Changing a nanobody against a DUF5615 domain-containing protein

The target, a DUF5615 domain-containing protein: MELILDECIAESTRLVLKEAGFKIVNVEDILNSGIEDEKIFEYSANQKIPIITHDRGFGILYHFSKIKPPTIIILQVLSPHPEATNKLLIKFLTHFDLDKPQNYDKLIIISKTNIRIRSK

The starting nanobody, numbered sequentially rather than by an antibody scheme: EVKLVESGGGLVQPGGSLRLSCAASGSIEDFIIMGWYRQTPGKQRDLVADILSDGYTIYGDSVKGRFTISRDNTKNTVYLQMNSLKPEDTAVYYCYGLDENIKNYWGQGTQVTVSS

Co-folded model of the target and the binder:
């Protein structure tokens, strides 16, 4: 299962996702430097590869874009300590199968102590 | 420490209905996930249904459309309404909770048997 991670995602978060068996797609390998959130969003939607990000701007894209959105996971971490959010992210992914078609188009917001899921 | 106690299990004919209840000994308001799992002998526990604190629900493929999970935080209780029951729904059903500290909670289980 492939995941697109924003450049700002902590290295510890990248590591726990790799250890859980996910393949990380680096945005700079796909697109040129100066990459805009809209281009990342469109690539993710076209390839059906979920995005994990800290950027709330993807929530705006999810709700207001005219294309069918991809699944987007927004991590609300209190910098610099992502450990609790990492634990909850990994636990949630054992309950929520990103590979199932009904799960391709969700907005998921994960904080230290909460998970919220929205559909467009 | 919160304890989870299931009730409502029993014997029912195919096509019948049952409602399971899971009573918590304390507040479940801050639980991130409440849910129901089931297990047949020799197998791992399978997801039946999850309900998140915001009301979002997740169902196992084999029960979607037939089962409904609900959550009443004021009564500290989670319900599983099971309709159109089939023999393959026969299992021990466990209440599950995940608190804000990412600690798992399991009930003792209640037997559901679907047989003519």
């Amino acid at each position: 299962m492939e995941l697109i991670l924003d450049e700002c995602i902590a290295e510890s978060t990248r590591l726990v996702l790799k250890e859980a068996g996910f393949k990380i797609v680096n945005v700079e390998d796909i697109l040129n430097s100066g990459i805009e959130d809209e281009k990342i969003f469109e690539y993710s939607a076209n390839q059906k590869i979920p995005i994990i990000t800290h950027d709330r701007g993807f929530g705006i894209l999810y709700h207001f874009s005219k294309i069918k959105p991809p699944t987007i996971i927004i991590l609300q971490v209190l910098s610099p300590h992502p450990e609790a959010t990492n634990k909850l992210l990994i636990k949630f992914l054992t309950h929520f199968d990103l590979d199932k078609p009904q799960n391709y188009d969700k907005l998921i917001i994960i904080s230290k102590t909460n998970i919220r899921i929205r559909s467009k | 420490e919160v304890k989870l106690v299931e009730s409502g299990g029993g014997l029912v004919q195919p096509g019948g209905s049952l409602r399971l209840s899971c009573a918590a000994s304390g507040s479940i308001e801050d639980f991130i996930i409440m849910g129901w799992y089931r297990q047949t002998p020799g197998k791992q526990r399978d997801l039946v249904a999850d309900i998140l604190s915001d009301g979002y629900t997740i169902y196992g493929d084999s029960v979607k459309g037939r089962f409904t999970i609900s959550r009443d935080n004021t009564k500290n209780t989670v319900y599983l309404q099971m309709n159109s029951l089939k023999p393959e729904d026969t299992a021990v059903y466990y209440c599950y909770g995940l608190d804000e500290n990412i600690k798992n909670y399991w009930g003792q289980g209640t037997q559901v048997t679907v047989s003519s």

All structures and effects on binding described here are computer predictions, not measurements.

What does Y56S do to the starting nanobody? Y56, in CDR2, rests against the target's I117. The swap is expected to hurt badly, and the mutant has no reliable binding pose. Serine keeps a hydroxyl but gives up the ring, so it is probably too short to cover the hydrophobic isoleucine. The starting sequence remains the working design.

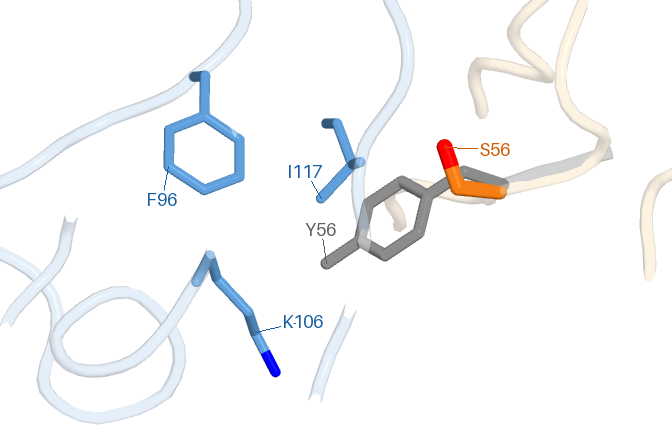
Y56S laid onto the starting pose near target F96, K106 and I117, with the old side chain in gray, the new one in orange and the target's residues in blue. Only one of the repeated predictions is pictured each time, with dashes for its possible hydrogen bonds; the text counts only contacts that most of the models share.

How does Y96F fare in CDR3? The nanobody's Y96 lies against H95, in a helix of the target. Removing its hydroxyl is expected to hurt a great deal. The mutant cannot be placed with confidence and is dropped. Ring contact alone does not explain this, since phenylalanine could supply it too, so the hydroxyl may have a polar role here.

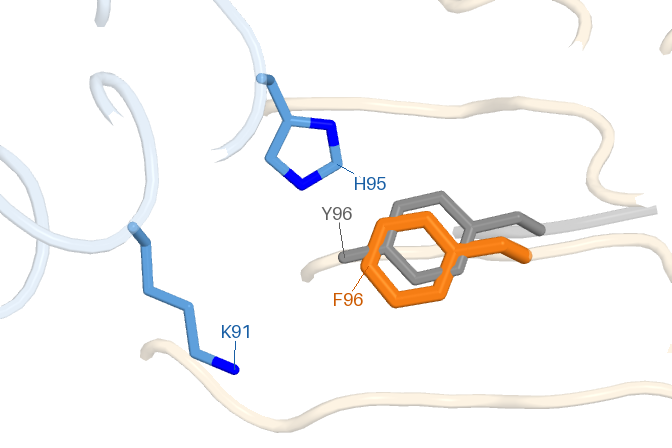
Y96F beside target K91 and H95.

What happens when D50T/Y56E changes two CDR2 residues together? D50 touches the target's H95 and hydrogen-bonds to it, while Y56 covers the target's I117. The pair is expected to do serious harm, leaving the complex uncertain, and neither swap is kept. Threonine may not reproduce the aspartate's bond, and glutamate puts charge where a ring met a nonpolar side chain. Either could be responsible.

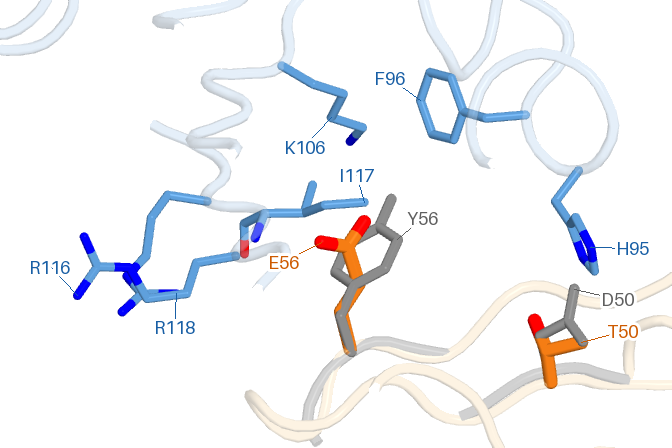
D50T/Y56E laid onto the starting pose near target H95, F96, R116 and I117.

What is the effect of I33T? This CDR1 isoleucine is another neighbor of the target's H95. Predicted binding suffers heavily, and no dependable pose emerges. Threonine is branched like isoleucine but smaller and more polar, which suggests that the histidine needs nonpolar cover alongside its hydrogen bonds. I33 stays.

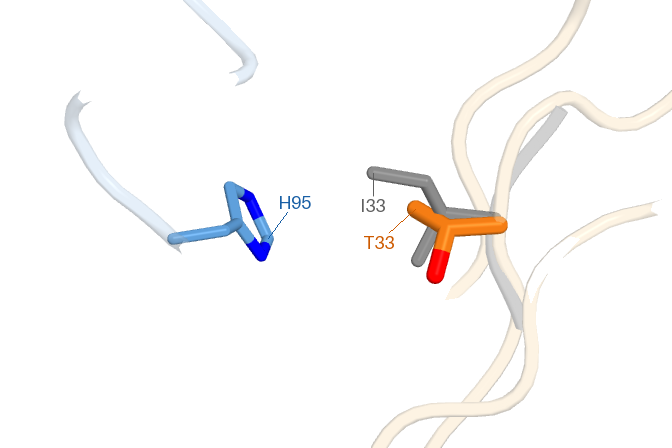
I33T laid onto the starting pose beside target H95.

How does the interface respond to L98D? L98, in CDR3, leans on the target's K91. Aspartate here is expected to hurt severely, with no clear way for the mutant to sit on the target, so leucine is retained. Although a nearby lysine might seem to invite an acid, only its tip is charged. L98 probably meets its hydrocarbon stem, where a carboxylate would be a poor partner.

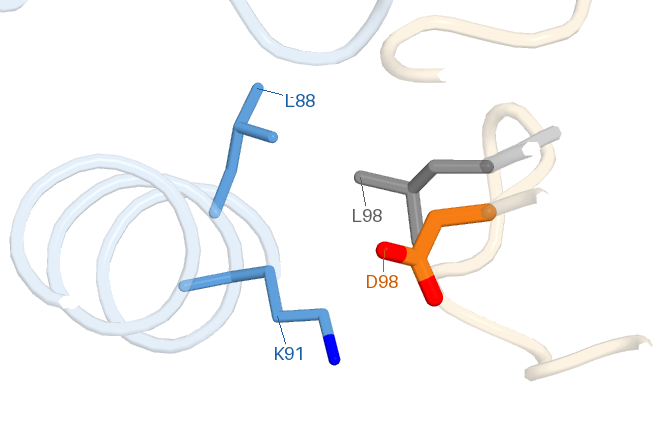
L98D beside target L88 and K91.

What comes of I102V/K103E, further along CDR3? I102 touches the target's K87 and L88, whereas K103 has no lasting contact with the target. This mutant is expected to help, and it becomes the working design. V102 keeps both neighbors and adds a backbone hydrogen bond to K87, and E103 forms a salt bridge with that same lysine. Reversing the charge beside a lysine-rich helix is a plausible source of the gain, but the two swaps are not tested separately.

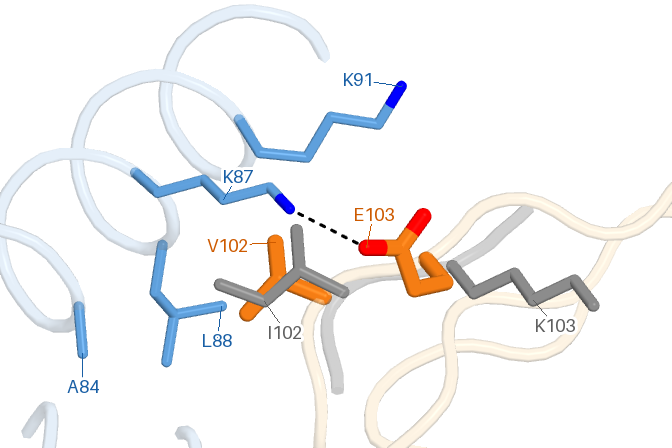
I102V/K103E with target A84, K87, L88 and K91.

What does I32L do to this working design? I32, in CDR1, sits against the target's L88, T113 and I115. The swap is expected to make little difference and is not adopted. Leucine keeps those contacts and also reaches the target's N114, while the nanobody's S53 gains a hydrogen bond to the backbone of target I115. However, the nanobody's Y96 loses a hydrogen bond it makes to target K91 in the working design, and its E100 leaves target T113. The gains and losses may simply cancel.

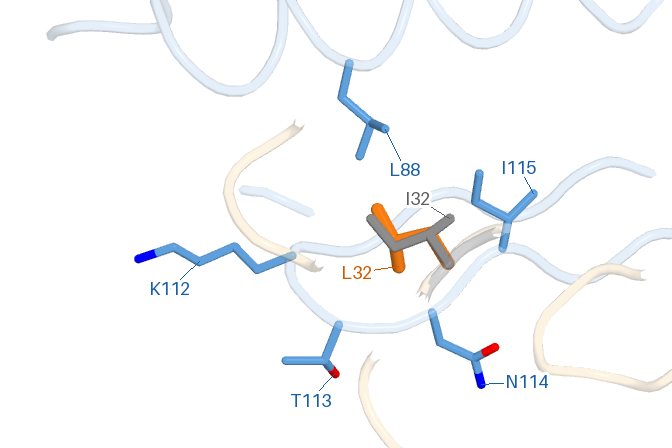
I32L among target L88, K112, T113, N114 and I115.

Does the hydroxyl removed by Y56F matter? In the working design, the nanobody's Y56 touches the target's F96 and I117. Phenylalanine is expected to hurt considerably, and without a trustworthy pose the mutant is set aside. The known contacts do not account for this, because the ring survives. Together with Y56S, the result suggests that both ring and hydroxyl are needed.

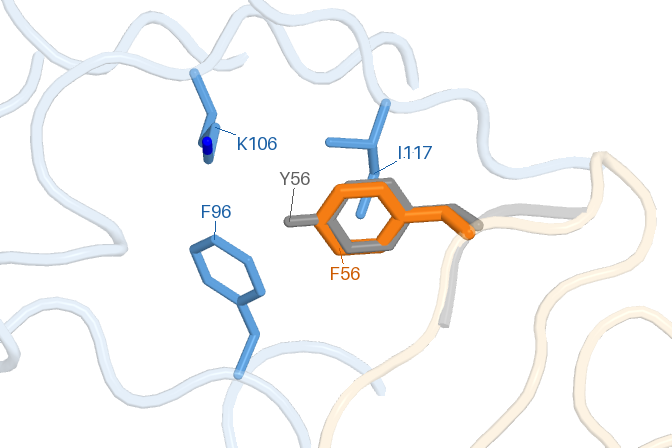
Y56F near target F96, K106 and I117.

What about I32V/Y96H, with one swap in CDR1 and one in CDR3? I32 contacts the target's L88, T113 and I115, and Y96 lies on the target's H95 while hydrogen-bonding to its K91. A large loss of binding is predicted, the pose becomes doubtful, and both swaps are discarded. Valine may underfill its site, and histidine cannot reach as far as tyrosine, but this mutant cannot tell those explanations apart.

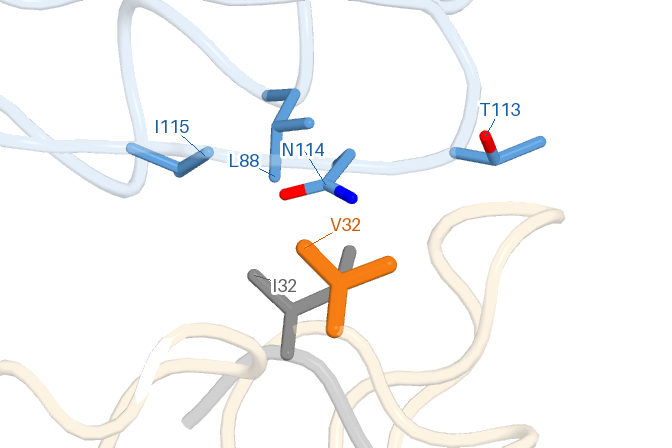
The I32V swap among target L88, T113, N114 and I115.

How does L98Y affect CDR3? Leucine here still lies along the target's K91. Tyrosine is expected to hurt sharply and yields no convincing complex, so the working design is unchanged. Aromatic rings often pair well with lysine, but this one may be too bulky for the space. With aspartate also disfavored, the position seems to prefer a medium-sized aliphatic side chain.

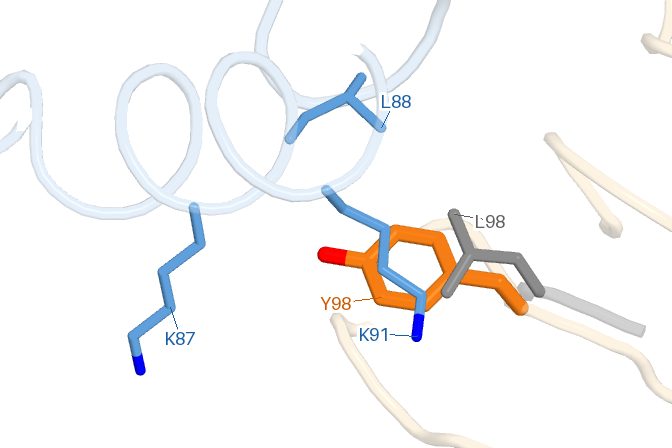
L98Y near target K87, L88 and K91.

What follows from D54Y in CDR2? D54 hydrogen-bonds to the backbone of the target's I117, on a strand near the end of the chain. The swap is expected to be very damaging, and the nanobody no longer finds a well-defined position. A long aromatic side chain probably cannot put an acceptor where the compact carboxylate does. D54 is kept.

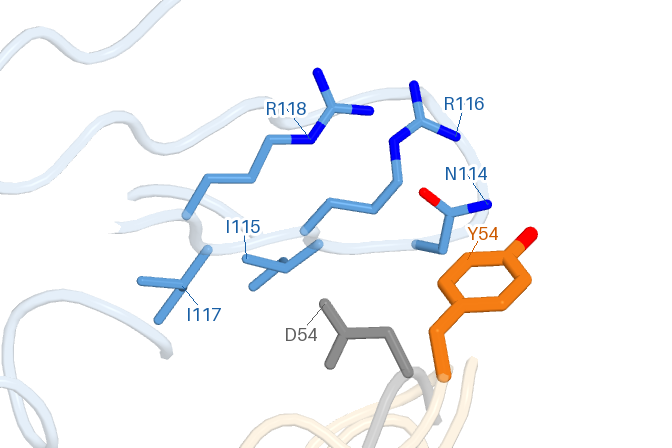
D54Y beside the target stretch from N114 to R118.

How do the neighboring CDR2 swaps L52K/S53G play out? L52 nestles against the target's I115 and I117, and S53 hydrogen-bonds to its N114. Together they are expected to hurt greatly, with no credible pose, and they go no further. Lysine brings charge to a hydrophobic patch, while glycine removes a hydroxyl and may loosen the loop. Their separate effects are unknown.

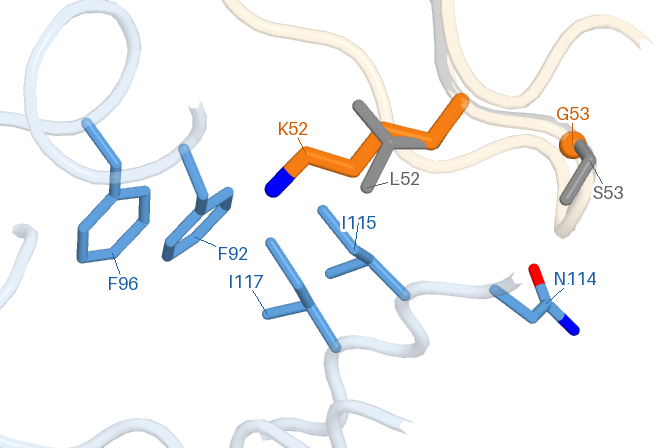
L52K/S53G laid onto the working design's pose near target F92, F96, N114, I115 and I117.

And L52I/I58Y, also in CDR2? L52 meets the target's I115 and I117, while I58 only grazes its H95 and F96. This combination is expected to hurt markedly and is rejected, its placement on the target being unreliable. One swap moves a branch point and the other adds a large ring, but this result alone does not show which is the problem.

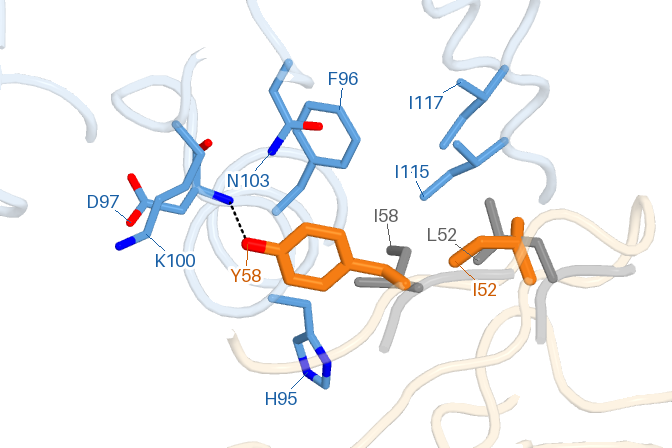
L52I/I58Y near target H95, F96, K100, I115 and I117.

What does L52I do by itself? The leucine being replaced again touches the target's I115 and I117. Alone, the swap is expected to help, and it joins I102V/K103E in the working design. I52 touches I115 but no longer I117, and the hydrogen bonds from the nanobody's Y96 to target K91 and from its V102 backbone to target K87 disappear. These contacts do not explain the gain, though isoleucine's branching might suit the local backbone. The comparison does point to I58Y as the likely trouble in the previous mutant, perhaps through crowding.

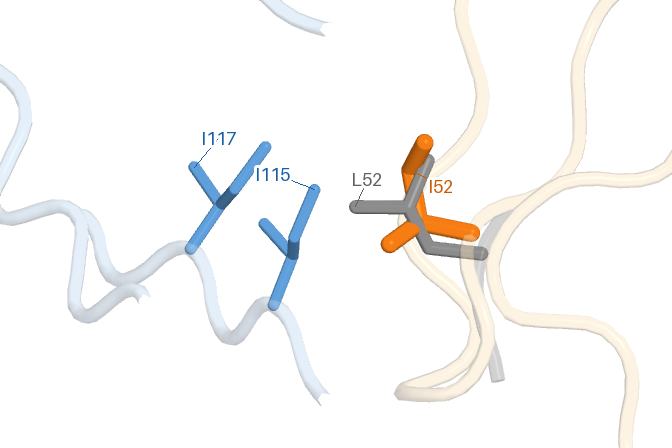
L52I beside target I115 and I117.

What does D54S change? D54 now lies against the target's R116 as well as bonding to the backbone of its I117. Serine is expected to hurt substantially, and the modelled complex is unreliable. Though small and polar, serine has less reach than aspartate and no negative charge to complement the nearby arginines. As tyrosine also fares poorly, the carboxylate itself probably matters, and it stays.

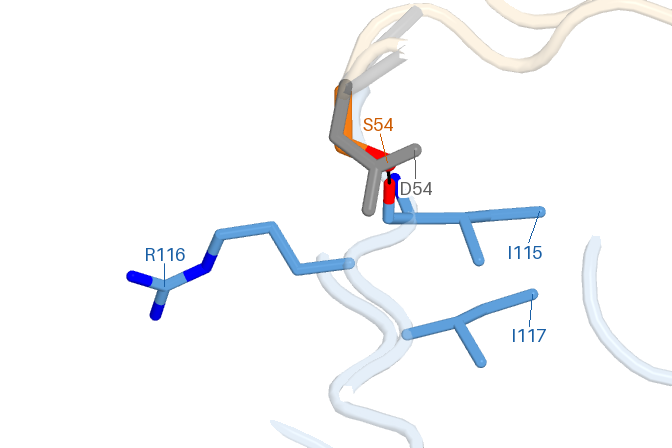
D54S with target I115, R116 and I117.

Where does D50H/V102Y lead? D50 in CDR2 touches and hydrogen-bonds to the target's H95, and V102 in CDR3 contacts the target's K87, L88 and K91. The prediction is a steep drop in binding with no settled pose, so neither swap carries forward. Histidine could disrupt the polar pairing with H95, and tyrosine could crowd the helix, but the blame cannot be assigned to one of them.

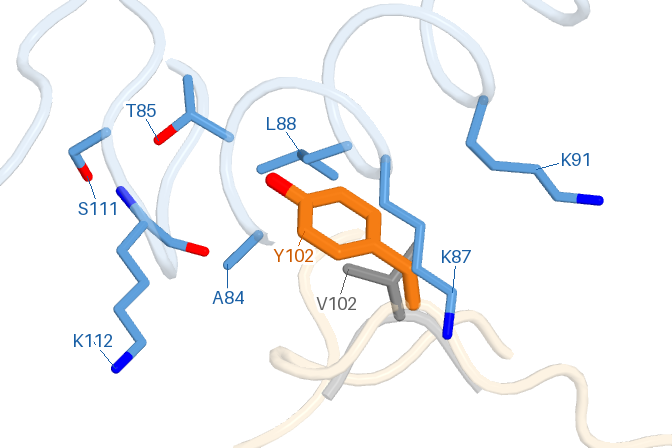
V102Y laid onto the working design's pose near target A84, K87, L88 and K91.

What is the result of N104D? N104, in CDR3, hydrogen-bonds to the target's K91. The swap is expected to help and is taken into the working design. D104 makes a salt bridge with K91, and the nanobody's Y96 gains a hydrogen bond to the target's H95. Aspartate has nearly the same shape as asparagine, so it likely adds attraction without disturbing the fit. In contrast to position 98, this position appears to face the lysine's charged tip.

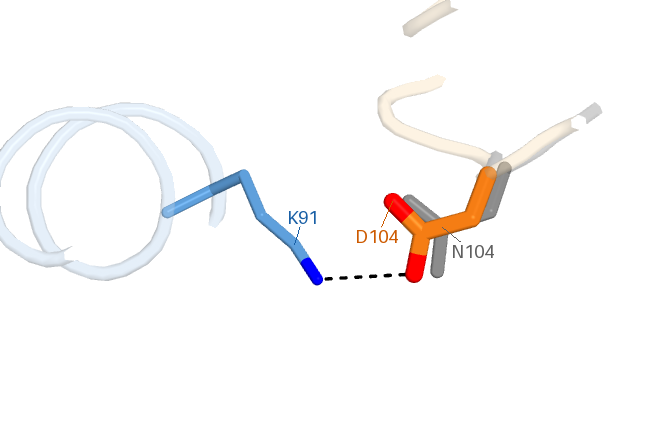
N104D beside target K91.

How does I32F compare with the working design? I32 in CDR1 still touches the target's L88, T113 and I115. Phenylalanine is expected to help, and it is carried forward. The ring keeps those contacts and extends to the target's K112 and N114. The nanobody's S53 also gains a hydrogen bond to the backbone of target I115, while its E100 loses touch with target T113. Those two shifts also accompany the neutral I32L, so the benefit more likely comes from the broad ring filling the site.

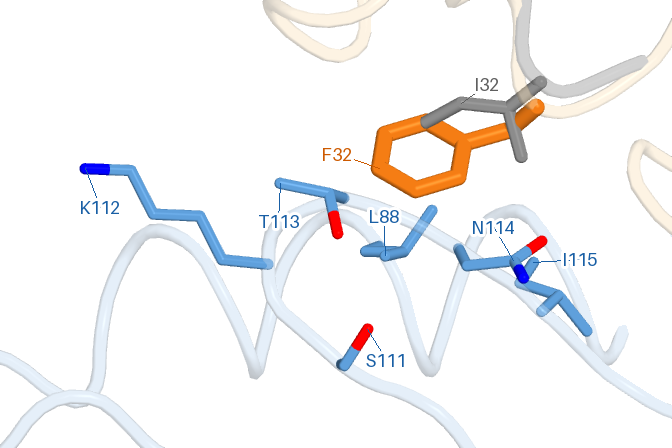
I32F among target L88, K112, T113, N114 and I115.

What happens with F32Y/L98G? F32 spans the target's L88 and the stretch from K112 to I115, and L98 lies along the target's K91. The pair is expected to hurt badly, and no firm pose is found, so the working design stands. The added hydroxyl may fit poorly, and glycine removes the side chain that covers the lysine. Other swaps at position 98 are harmful alone, so this result need not count against tyrosine at position 32.

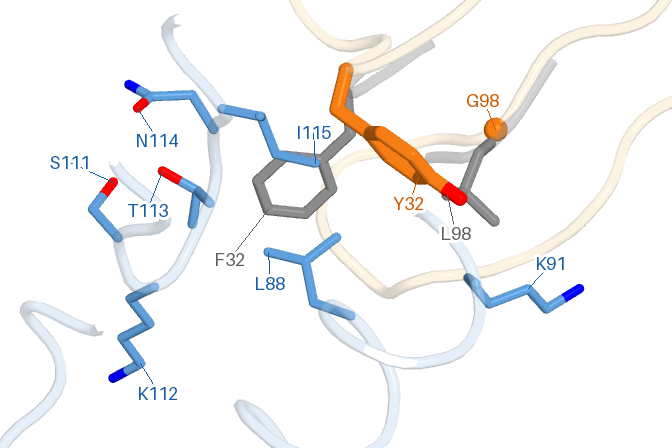
F32Y/L98G near target L88, K91, T113 and I115.

The best design overall carries I32F/L52I/I102V/K103E/N104D. It is predicted to bind far better than the starting nanobody, and its interface is modelled with confidence.

Its sequence is: EVKLVESGGGLVQPGGSLRLSCAASGSIEDFFIMGWYRQTPGKQRDLVADIISDGYTIYGDSVKGRFTISRDNTKNTVYLQMNSLKPEDTAVYYCYGLDENVEDYWGQGTQVTVSS

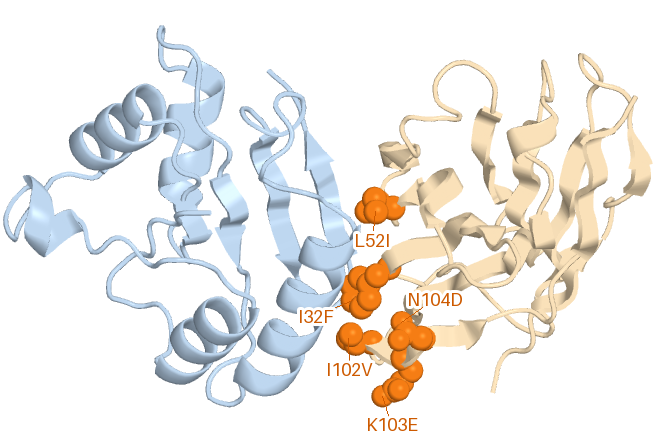
The whole final complex, with the target in pale blue, the nanobody in pale orange and the side chains that differ from the start as orange spheres.

What does this target want from a binder? Along the target's helix, the predictions favor acids that meet the tips of its lysines, with the nanobody's E103 paired to K87 and D104 to K91. Beside them belong modest aliphatic side chains, L98 against target K91 and V102 against target K87, L88 and K91. The target's H95 takes a mix of nonpolar cover and hydrogen bonds from the nanobody's I33, Y37, D50 and Y96. Nearby, the nanobody's I58 touches target F96 and its D61 forms a salt bridge with target K100. The framework residues Y37 and D61 are never varied, so their importance is untested.

Along the target's stretch from K112 to I117, the predictions favor hydrophobic cover combined with short polar side chains. The nanobody's F32 spreads across from target L88 to I115, I52 also meets I115, and Y56 covers I117. The nanobody's S53 bonds to target N114 and the backbone of I115, and its D54 bonds to the backbone of I117.

The predictions argue against removing the hydroxyl from the nanobody's Y56 or Y96, giving up the carboxylate of D54, putting threonine at 33, or placing an acid or a bulky ring at 98, and probably against a large ring at 58. Added charge and added bulk are each favored only in particular places: negative charge where it can reach a lysine's tip, and an aromatic ring at position 32, where there appears to be room for it.